# Fitting an antibody to an SCP2 domain

How do you grip a surface where greasy side chains sit right beside charged ones? Covering the hydrophobic parts also takes water away from nearby charges, which then need new partners. That is the problem posed by this site on an SCP2 domain-containing protein from Eumetazoa.

Target sequence: MSLQSDAVFQKIIDGLKDNEAKAKSVNGVFLYKITKGGKVAKEWTLDCKNAKAYEGPAQGVKVDTTLTVADEDMVDIALGKLNPQAAFMKGKLKIAGNIMLTQKLAPLLKTDAKL

Starting antibody Fv: VH: QVQLVQSGAEVKKPGSSVKVSCKASGYNFNLGVISWVRQAPGQGLEYLGYIFPIVDTTNYNDKFKGRVTITADKSTSTAYMELSSLRSEDTAVYYCARDGVEFFDDDENVWGQGTMVTVSS VL: DVVMTQSPLSLPVTLGQPASISCRSSQSLKYLGGDNYLYWFQQRPGQSPRRLIYKGSNRDSGVPDRFSGSGSGTDFTLKISRVEAEDVGVYYCMQSWDLPHTFGQGTKLEIK

The predicted pose of the binder on its target:
């Protein structure tokens, strides 16, 4: 199933390749559950411990943090139109597990800090 | 150079609809965000929403309660904003603007010239 | 909605003198890593708005260095070190922390 946020995750995959040491310093495994119409439509794993990301559940590693967000809201966040902290406070971005790790993930995903 | 050229002024009756066009040039239209902002006479700026054409993502200011529709025609590099059920308080200059997209390494901001929409009986 | 409050709303300035415009937000715009989701726009008479400052303090390309943005969290300032005749217009702050994006009321800068 093709989602609007697929382009966002492809950019994340490419970014992890370009920033391996920075990704590994996060030292966490993140599972994104992308919803459409209130139901999980796709999952993505950001395995920062191994500096890779892929579609589907975690493979060979334990998930530290699960993030649940609607497809359209994920795009709003990636475009910089909605701050992730604002999305969390409004319940648009739900976080389960080790919430403190999400603070380490945010600098990794910001594109305006990339050269 | 990046340029946004909007359609001409419109005079409309209450209850009708208006559709303003915004033709883009000088960049990859699909990868740029187009936002819509309005300004009533003598007043400040008010955000309507945006479109990201490559994936057709839109977001609308809930203040307008579904009266605003923003679309894009990728083949002509043109964005559209339609406002329905017009009221006199909708009289304003309507602007399109190209916003930077942090995630796609696009940080340029350019505005169209504005389109005056007058709603009167 | 995040409320943006500007002061002053009217700012008469003598040519060559400094000008300062304040913007306050109803909630913090400061994110992890130090970025502030705050922007400044200039609208000259009869023209479309133009972005001057992004992310609190970064000057856009082509914007003269007499313009500077500062502040963090809820309090932000746009400064013009020496006002020129071309600076006449209305200045707006805007937040991109949350949707819908919202603007301050505007500050009208005039040469006295």
């Amino acid at each position: 199933m093709s989602l609007q946020s697929d382009a966002v995750f492809q950019k994340i995959i490419d970014g992890l390749k370009d920033n391996e040491a920075k990704a590994k310093s996060v030292n966490g495994v993140f599972l994104y559950k992308i919803t459409k119409g209130g139901k999980v439509a796709k999952e993505w794993t950001l395995d920062c411990k191994n500096a890779k990301a892929y579609e589907g559940p975690a493979q060979g590693v334990k998930v530290d943090t699960t993030l649940t967000v609607a497809d359209e809201d994920m795009v709003d966040i990636a475009l910089g139109k909605l701050n992730p902290q604002a999305a969390f406070m409004k319940g648009k971005l739900k976080i389960a597990g080790n919430i403190m790790l999400t603070q380490k993930l945010a600098p990794l995903l910001k594109t305006d800090a990339k050269l | 150079q990046v340029q946004l050229v909007q359609s001409g002024a419109e005079v409309k009756k209450p209850g009708s609809s208006v559709k303003v066009s915004c033709k883009a040039s000088g960049y990859n239209f699909n990868l740029g965000v187009i936002s819509w902002v309005r300004q009533a006479p003598g007043q400040g700026l008010e955000y309507l929403g945006y479109i990201f054409p490559i994936v057709d993502t839109t977001n609308y200011n809930d203040k307008f309660k579904g009266r605003v529709t923003i679309t894009a025609d990728k083949s002509t590099s043109t964005a559209y904003m339609e406002l329905s059920s017009l009221r006199s308080e909708d009289t304003a200059v309507y602007y399109c603007a190209r916003d930077g997209v942090e995630f796609f390494d696009d940080d340029e901001n350019v505005w169209g010239q504005g389109t005056m929409v007058t709603v009167s009986s | 909605d995040v409320v943006m409050t500007q002061s002053p709303l009217s700012l008469p300035v003598t040519l060559g003198q400094p000008a300062s415009i304040s913007c306050r937000s109803s909630q913090s715009l400061k994110y992890l890593g130090g970025d502030n989701y705050l922007y400044w726009f200039q609208q000259r008479p009869g023209q479309s708005p133009r972005r001057l400052i992004y992310k609190g303090s970064n000057r856009d390309s082509g914007v003269p260095d007499r313009f500077s943005g500062s502040g963090s969290g809820t309090d932000f300032t746009l400064k013009i070190s020496r006002v020129e005749a071309e600076d006449v217009g209305v200045y707006y702050c805007m937040q991109s922390w949350d949707l819908p994006h919202t603007f301050g009321q505007g500050t009208k800068l005039e040469i006295k």

Antibody residues are marked HC (heavy chain) or LC (light chain) and numbered sequentially along each chain. Unmarked residues belong to the target. All structures here, and the binding outcomes drawn from them, are computed rather than measured.

The starting design, our first lead, gathers its heavy-chain loops around the target's Leu79 and Lys81, while its light chain covers much of the stretch from Lys81 to Lys90.

## Variant 1

HC Val101 to Asn plus LC Asp98 to Phe vs. the current lead: much weaker predicted binding.

In the lead, HC Val101 in CDR-H3 rests against Leu79, and LC Asp98 in CDR-L3 forms a salt bridge with Lys90. The variant has no reliable bound structure. Putting an amide beside a leucine could hurt, as could depriving a lysine of its partner.

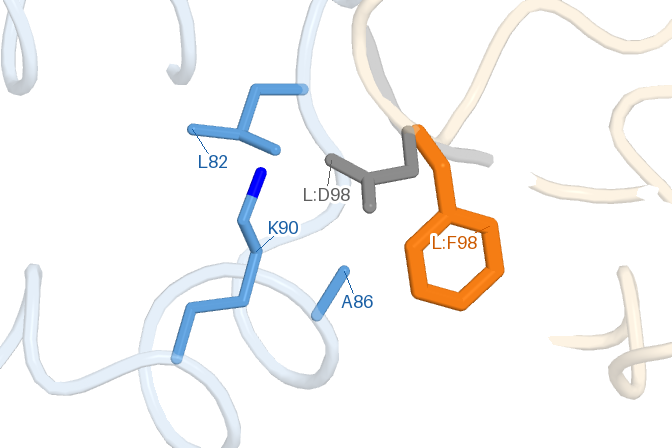
LC Asp98 to Phe, overlaid on the earlier pose, with the old side chain gray, the new one orange, and target Leu82, Ala86 and Lys90 blue. Here and below, any dashes link polar atoms that lie close in one sampled model; the description keeps to bonds found in a majority of the models.

## Variant 2

Introducing LC Trp97 to His and LC Leu99 to Lys sharply decreases predicted affinity.

Within CDR-L3, the tryptophan covers Asn83, Gln85 and Ala86, and the leucine lies against Asp76 and Lys81. The new arrangement is uncertain, but histidine offers less surface, and the added lysine may repel Lys81.

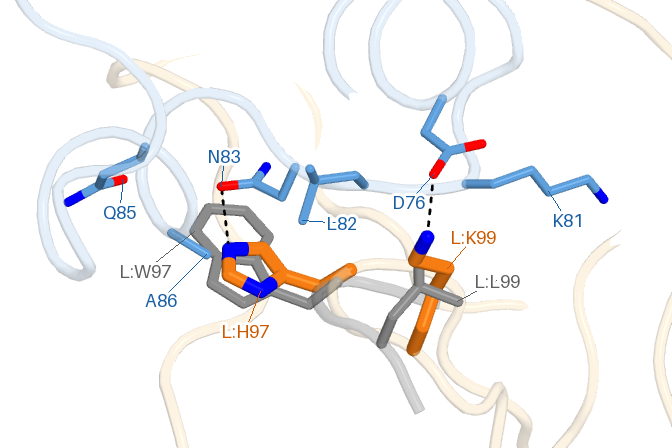
LC Trp97 to His and LC Leu99 to Lys, with target Asp76, Lys81, Asn83, Gln85 and Ala86.

## Variant 3

When HC Phe103 to Leu is introduced into the current lead, predicted binding improves.

This CDR-H3 phenylalanine touches Val8, Lys11, Ile12 and Ala78, all on target helices. Leucine keeps Val8 and Lys11, while elsewhere HC Val33 loses touch with Lys81 and HC Phe104 with Leu79. Those losses do not explain a gain, though a smaller hydrophobe may sit more comfortably here. The mutation is carried forward.

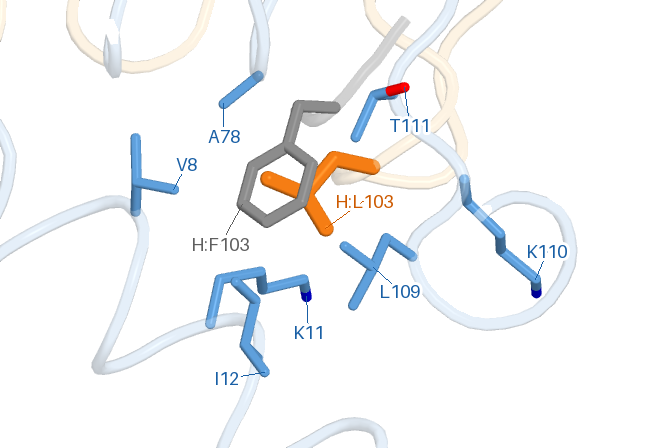
HC Phe103 to Leu, with target Val8, Lys11, Ile12 and Ala78.

## Variant 4

HC Thr57 to Ser is paired with HC Asp99 to Glu. Predicted verdict: a gain.

In CDR-H2, threonine hydrogen-bonds to Gln4 and contacts Val75, whereas serine only grazes that area. In CDR-H3, glutamate preserves aspartate's salt bridge to Lys81, and nearby HC Val33 regains contact with that lysine. The longer acid may reach its partner more easily, but neither mutation is tested alone. Both join the lead.

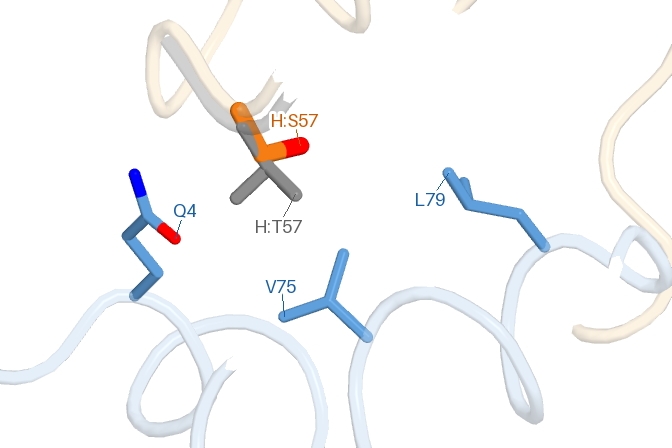
HC Thr57 to Ser, with target Gln4, Val75 and Leu79.

## Variant 5

Versus the current lead, HC Asp105 to Ile is predicted to bind far worse.

This CDR-H3 aspartate has no lasting contact with the target, and the variant cannot be placed with confidence, so contacts offer no explanation. Perhaps the aspartate helps the loop hold its shape.

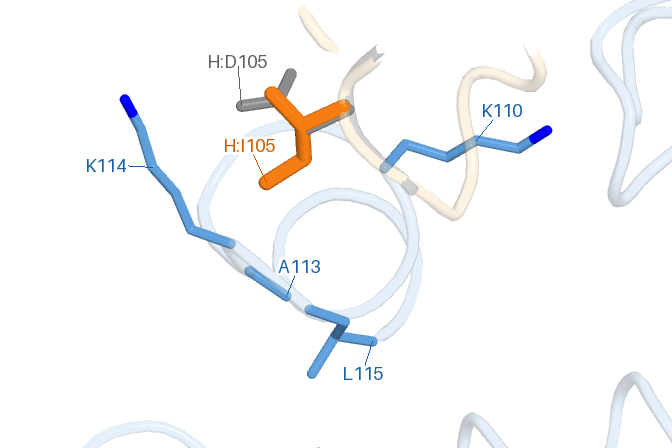
HC Asp105 to Ile, overlaid on the earlier pose, with target Lys110, Ala113, Lys114 and Leu115.

## Variant 6

HC Ile54 to Leu vs. the current lead: stronger predicted binding.

The CDR-H2 isoleucine makes no consistent target contact, and leucine just brushes Ala7. So faint a touch hardly accounts for the result. Moving the side chain's branch point away from the backbone might also relax the loop. The leucine is kept.

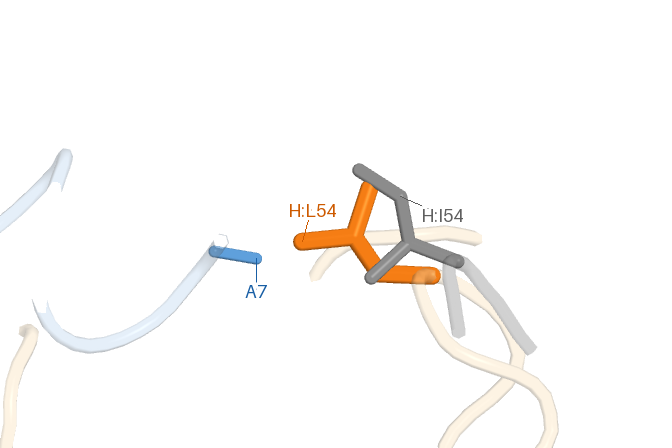
HC Ile54 to Leu, with target Ala7.

## Variant 7

Introducing HC Phe104 to Ser greatly decreases modelled affinity.

In the current lead, this CDR-H3 ring lies against Lys11 and Ala113. No dependable complex emerges with serine, which is probably too small and polar to cover an alanine and the hydrocarbon stem of a lysine.

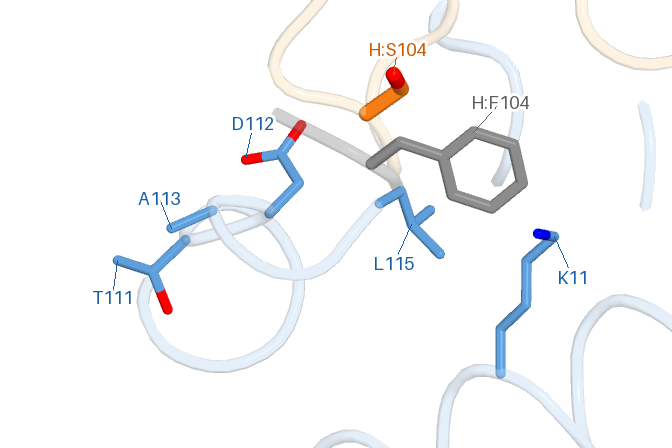
HC Phe104 to Ser, with target Lys11, Thr111, Asp112 and Ala113.

## Variant 8

When HC Glu99 to Thr and LC Trp97 to Tyr enter the current lead, predicted binding is greatly weakened.

Threonine replaces the salt bridge to Lys81 with a hydrogen bond. Tyrosine retains the tryptophan's packing and its backbone bond with Asn83, and adds a hydrogen bond to Gln85. The lost charge pair is the likelier cause, although the smaller ring cannot be ruled out.

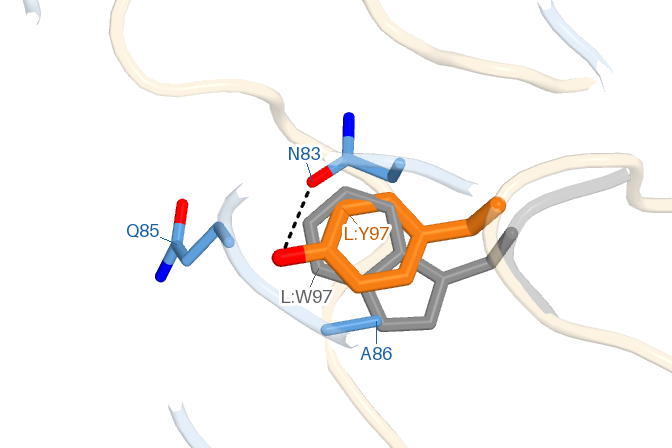
LC Trp97 to Tyr, with target Asn83, Gln85 and Ala86.

## Variant 9

The mutation is LC His101 to Glu. Predicted verdict: about neutral.

The CDR-L3 histidine touches Lys81 and hydrogen-bonds to its backbone, while glutamate forms a salt bridge with it instead. HC Glu102 gains a backbone bond with Ala78, and HC Val33 loses its Lys81 contact. These trades seem to cancel, and the lead keeps histidine.

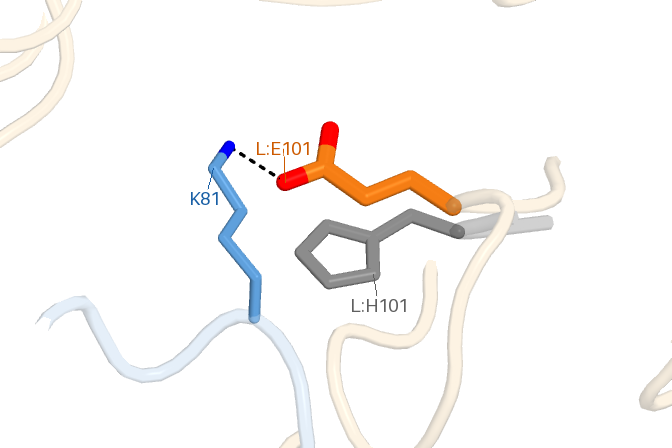
LC His101 to Glu, with target Lys81.

## Variant 10

Versus the current lead, LC Asp98 to Arg with LC Leu99 to Glu is expected to bind far worse.

The original residues pair with Lys90 and lean on Asp76 and Lys81, respectively. The variant's position is unresolved, but each mutation could bring like charges together: arginine by Lys90, glutamate by Asp76.

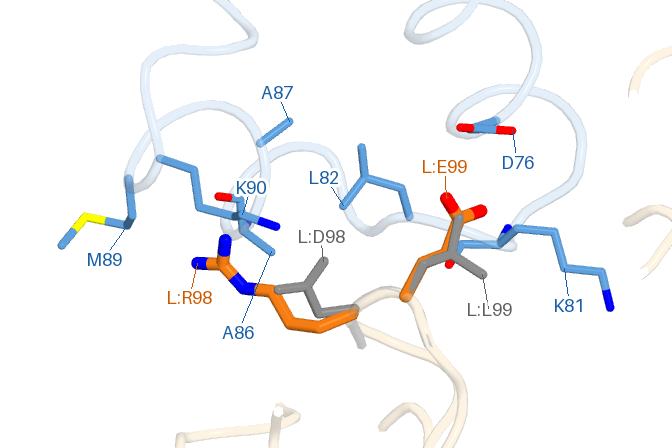
LC Asp98 to Arg and LC Leu99 to Glu, overlaid on the earlier pose, with target Asp76, Lys81 and Lys90.

## Variant 11

HC Leu31 to Arg vs. the current lead: much weaker computed binding.

Neither side chain at this CDR-H1 position steadily touches the target. Elsewhere, however, HC Leu103 loses a backbone hydrogen bond with Thr111, and LC Tyr31 loses contact with Ala106. The effect looks indirect, perhaps because added positive charge unsettles the fit to a lysine-rich surface.

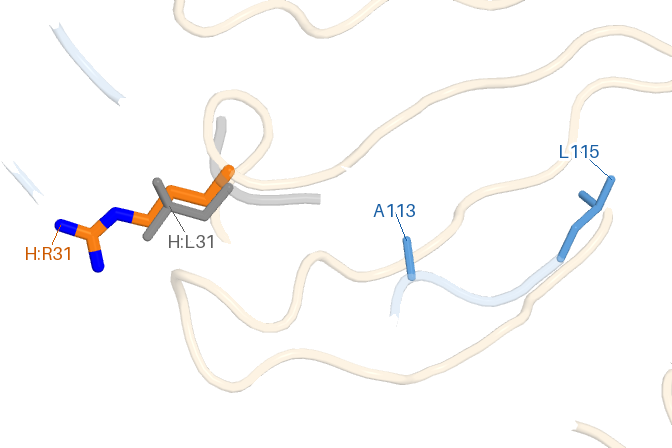
HC Leu31 to Arg, with target Ala113 and Leu115.

## Variant 12

Introducing HC Leu54 to Phe and LC Leu32 to Asp steeply lowers predicted affinity.

HC Leu54 only skims Ala7, while LC Leu32 in CDR-L1 sits against Gln103. Without a trustworthy pose, the cause stays open: the ring may be too bulky, or the aspartate too costly to pull out of water.

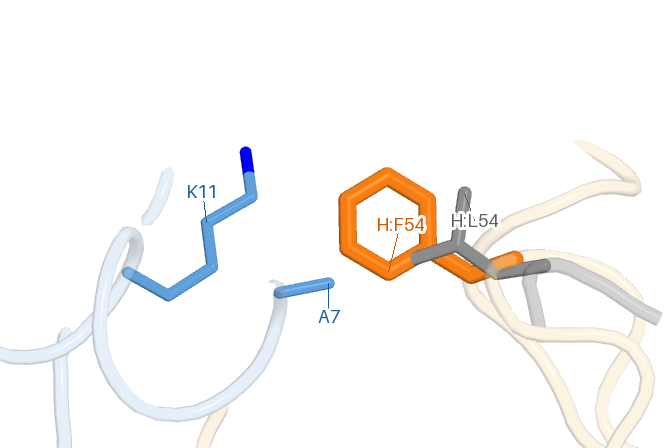
HC Leu54 to Phe, with target Ala7 and Lys11.

## Variant 13

When HC Glu102 to Leu is introduced into the current lead, modelled binding is severely weakened.

Leucine preserves this CDR-H3 position's backbone bond with Leu79 and its contacts with Gly80 and Lys110, but loses the salt bridge to Lys110. Hydrogen bonds from HC Ser35 to Lys81 and HC Leu103 to Thr111 also vanish. The leucine and HC Phe104 now pack against Leu79, and HC Asp107 against Lys114, yet the extra packing apparently cannot replace the polar links.

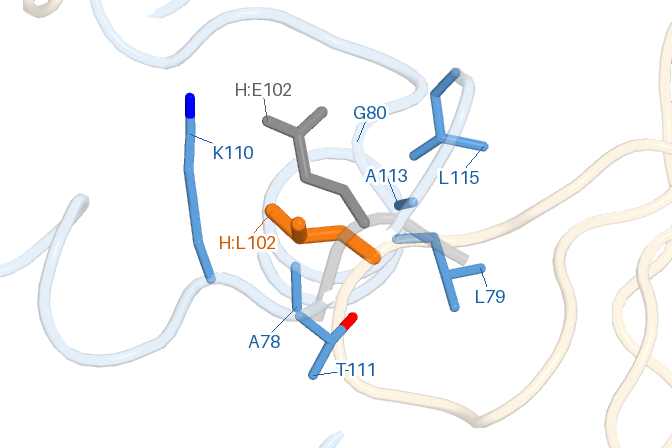
HC Glu102 to Leu, with target Leu79, Gly80, Lys110 and Thr111.

## Variant 14

HC Tyr50 to Asn comes with LC Tyr31 to Trp. Predicted verdict: a large loss.

HC Tyr50 in CDR-H2 hydrogen-bonds to Asp76 and presses against Leu79 and Lys81. LC Tyr31 in CDR-L1 meets Asn83, Pro84, Gln85 and Ala106. The variant's contacts are uncertain, but asparagine may be too short for the first job, or tryptophan too large for the second.

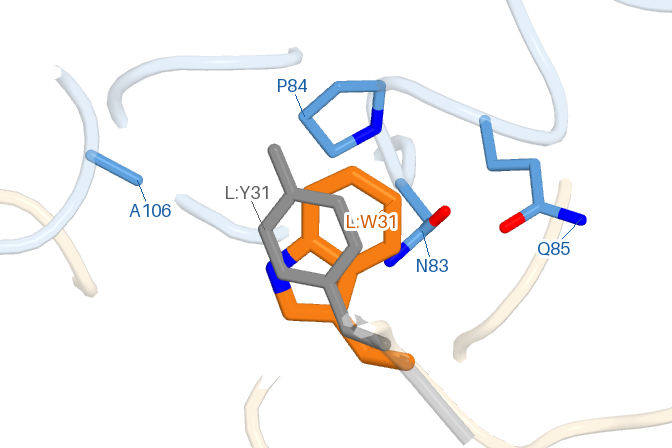
LC Tyr31 to Trp, with target Asn83, Pro84, Gln85 and Ala106.

## Variant 15

Versus the current lead, HC Val55 to Tyr is predicted to bind much worse.

The CDR-H2 valine nestles against Gln4 and hydrogen-bonds to it through the backbone. Tyrosine yields no convincing bound arrangement, possibly because such a close approach leaves no room for a ring.

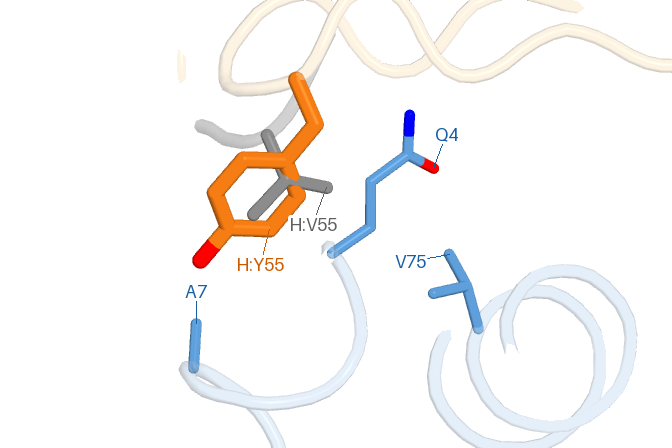
HC Val55 to Tyr, with target Gln4, Ala7 and Val75.

## Variant 16

HC Asp106 to Trp plus LC Leu99 to Gln vs. the current lead: far weaker predicted binding.

The CDR-H3 aspartate has no regular target partner, whereas the leucine contacts Asp76 and Lys81. Where the variant sits is unclear. Tryptophan might distort the heavy-chain loop, and polar glutamine might pack less well than leucine.

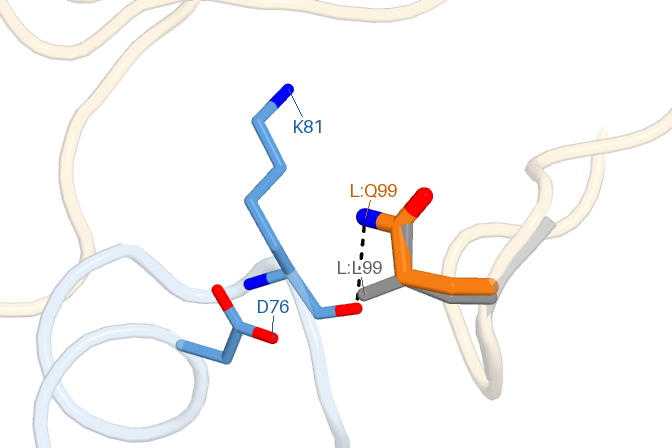
LC Leu99 to Gln, with target Asp76 and Lys81.

## Variant 17

Introducing LC Tyr31 to Met and LC Leu99 to Tyr strongly decreases computed affinity.

Methionine removes the flat ring lying against Asn83, Pro84 and Gln85, and tyrosine adds bulk where leucine meets Asp76 and Lys81. Either could spoil the fit, and the modelled complex is too uncertain to say which.

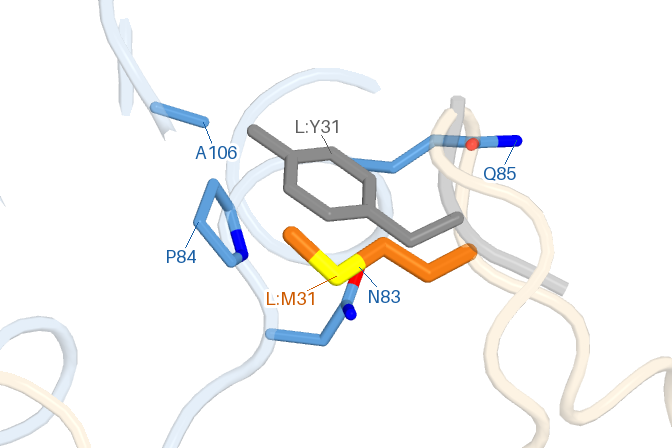
LC Tyr31 to Met, with target Asn83, Pro84, Gln85 and Ala106.

## The best design

Variant 6 ranks highest, carrying HC Ile54 to Leu, HC Thr57 to Ser, HC Asp99 to Glu and HC Phe103 to Leu. It is predicted to bind far better than the start, with a confidently modelled interface.

Final sequence: VH: QVQLVQSGAEVKKPGSSVKVSCKASGYNFNLGVISWVRQAPGQGLEYLGYIFPLVDSTNYNDKFKGRVTITADKSTSTAYMELSSLRSEDTAVYYCAREGVELFDDDENVWGQGTMVTVSS VL: DVVMTQSPLSLPVTLGQPASISCRSSQSLKYLGGDNYLYWFQQRPGQSPRRLIYKGSNRDSGVPDRFSGSGSGTDFTLKISRVEAEDVGVYYCMQSWDLPHTFGQGTKLEIK

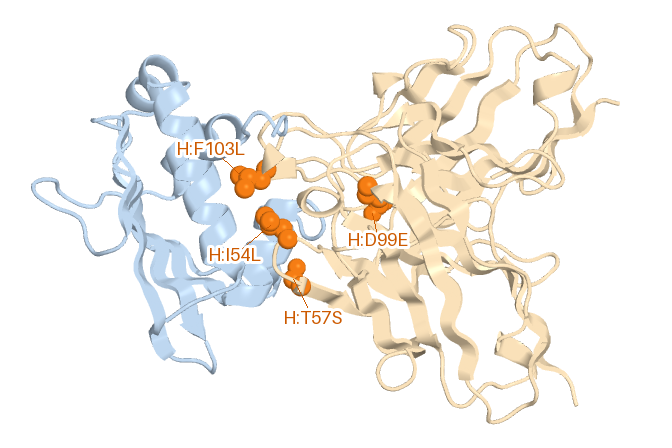
The final complex, with the target pale blue, the binder pale orange, and side chains that differ from the start as orange spheres.

## What this target wants

The predictions favor a binder that surrounds Leu79 with hydrophobic side chains and gives the nearby lysines acidic partners. HC Val33, HC Tyr50, HC Phe52 and HC Val101 cover Leu79, while HC Tyr50 and HC Asn59 hydrogen-bond to Asp76. HC Glu99 pairs with Lys81, LC Asp98 with Lys90, and both HC Glu102 and LC Asp35 with Lys110. Another acid for Lys81, in place of LC His101, brings no clear benefit.

Around that center, the preferred residues are compact hydrophobes at HC Leu54, HC Val55 and HC Leu103, and a ring at HC Phe104. The light chain contributes aromatics at LC Tyr31 and LC Trp97 and aliphatic packing at LC Leu32 and LC Leu99, though the evidence for these comes only from paired mutations.

The predictions argue against trading salt bridges for extra packing, enlarging HC Val55 or shrinking HC Phe104 to a small polar residue. They also caution against treating residues without steady target contacts as free to change: arginine for HC Leu31 and isoleucine for HC Asp105 each carry a large predicted cost.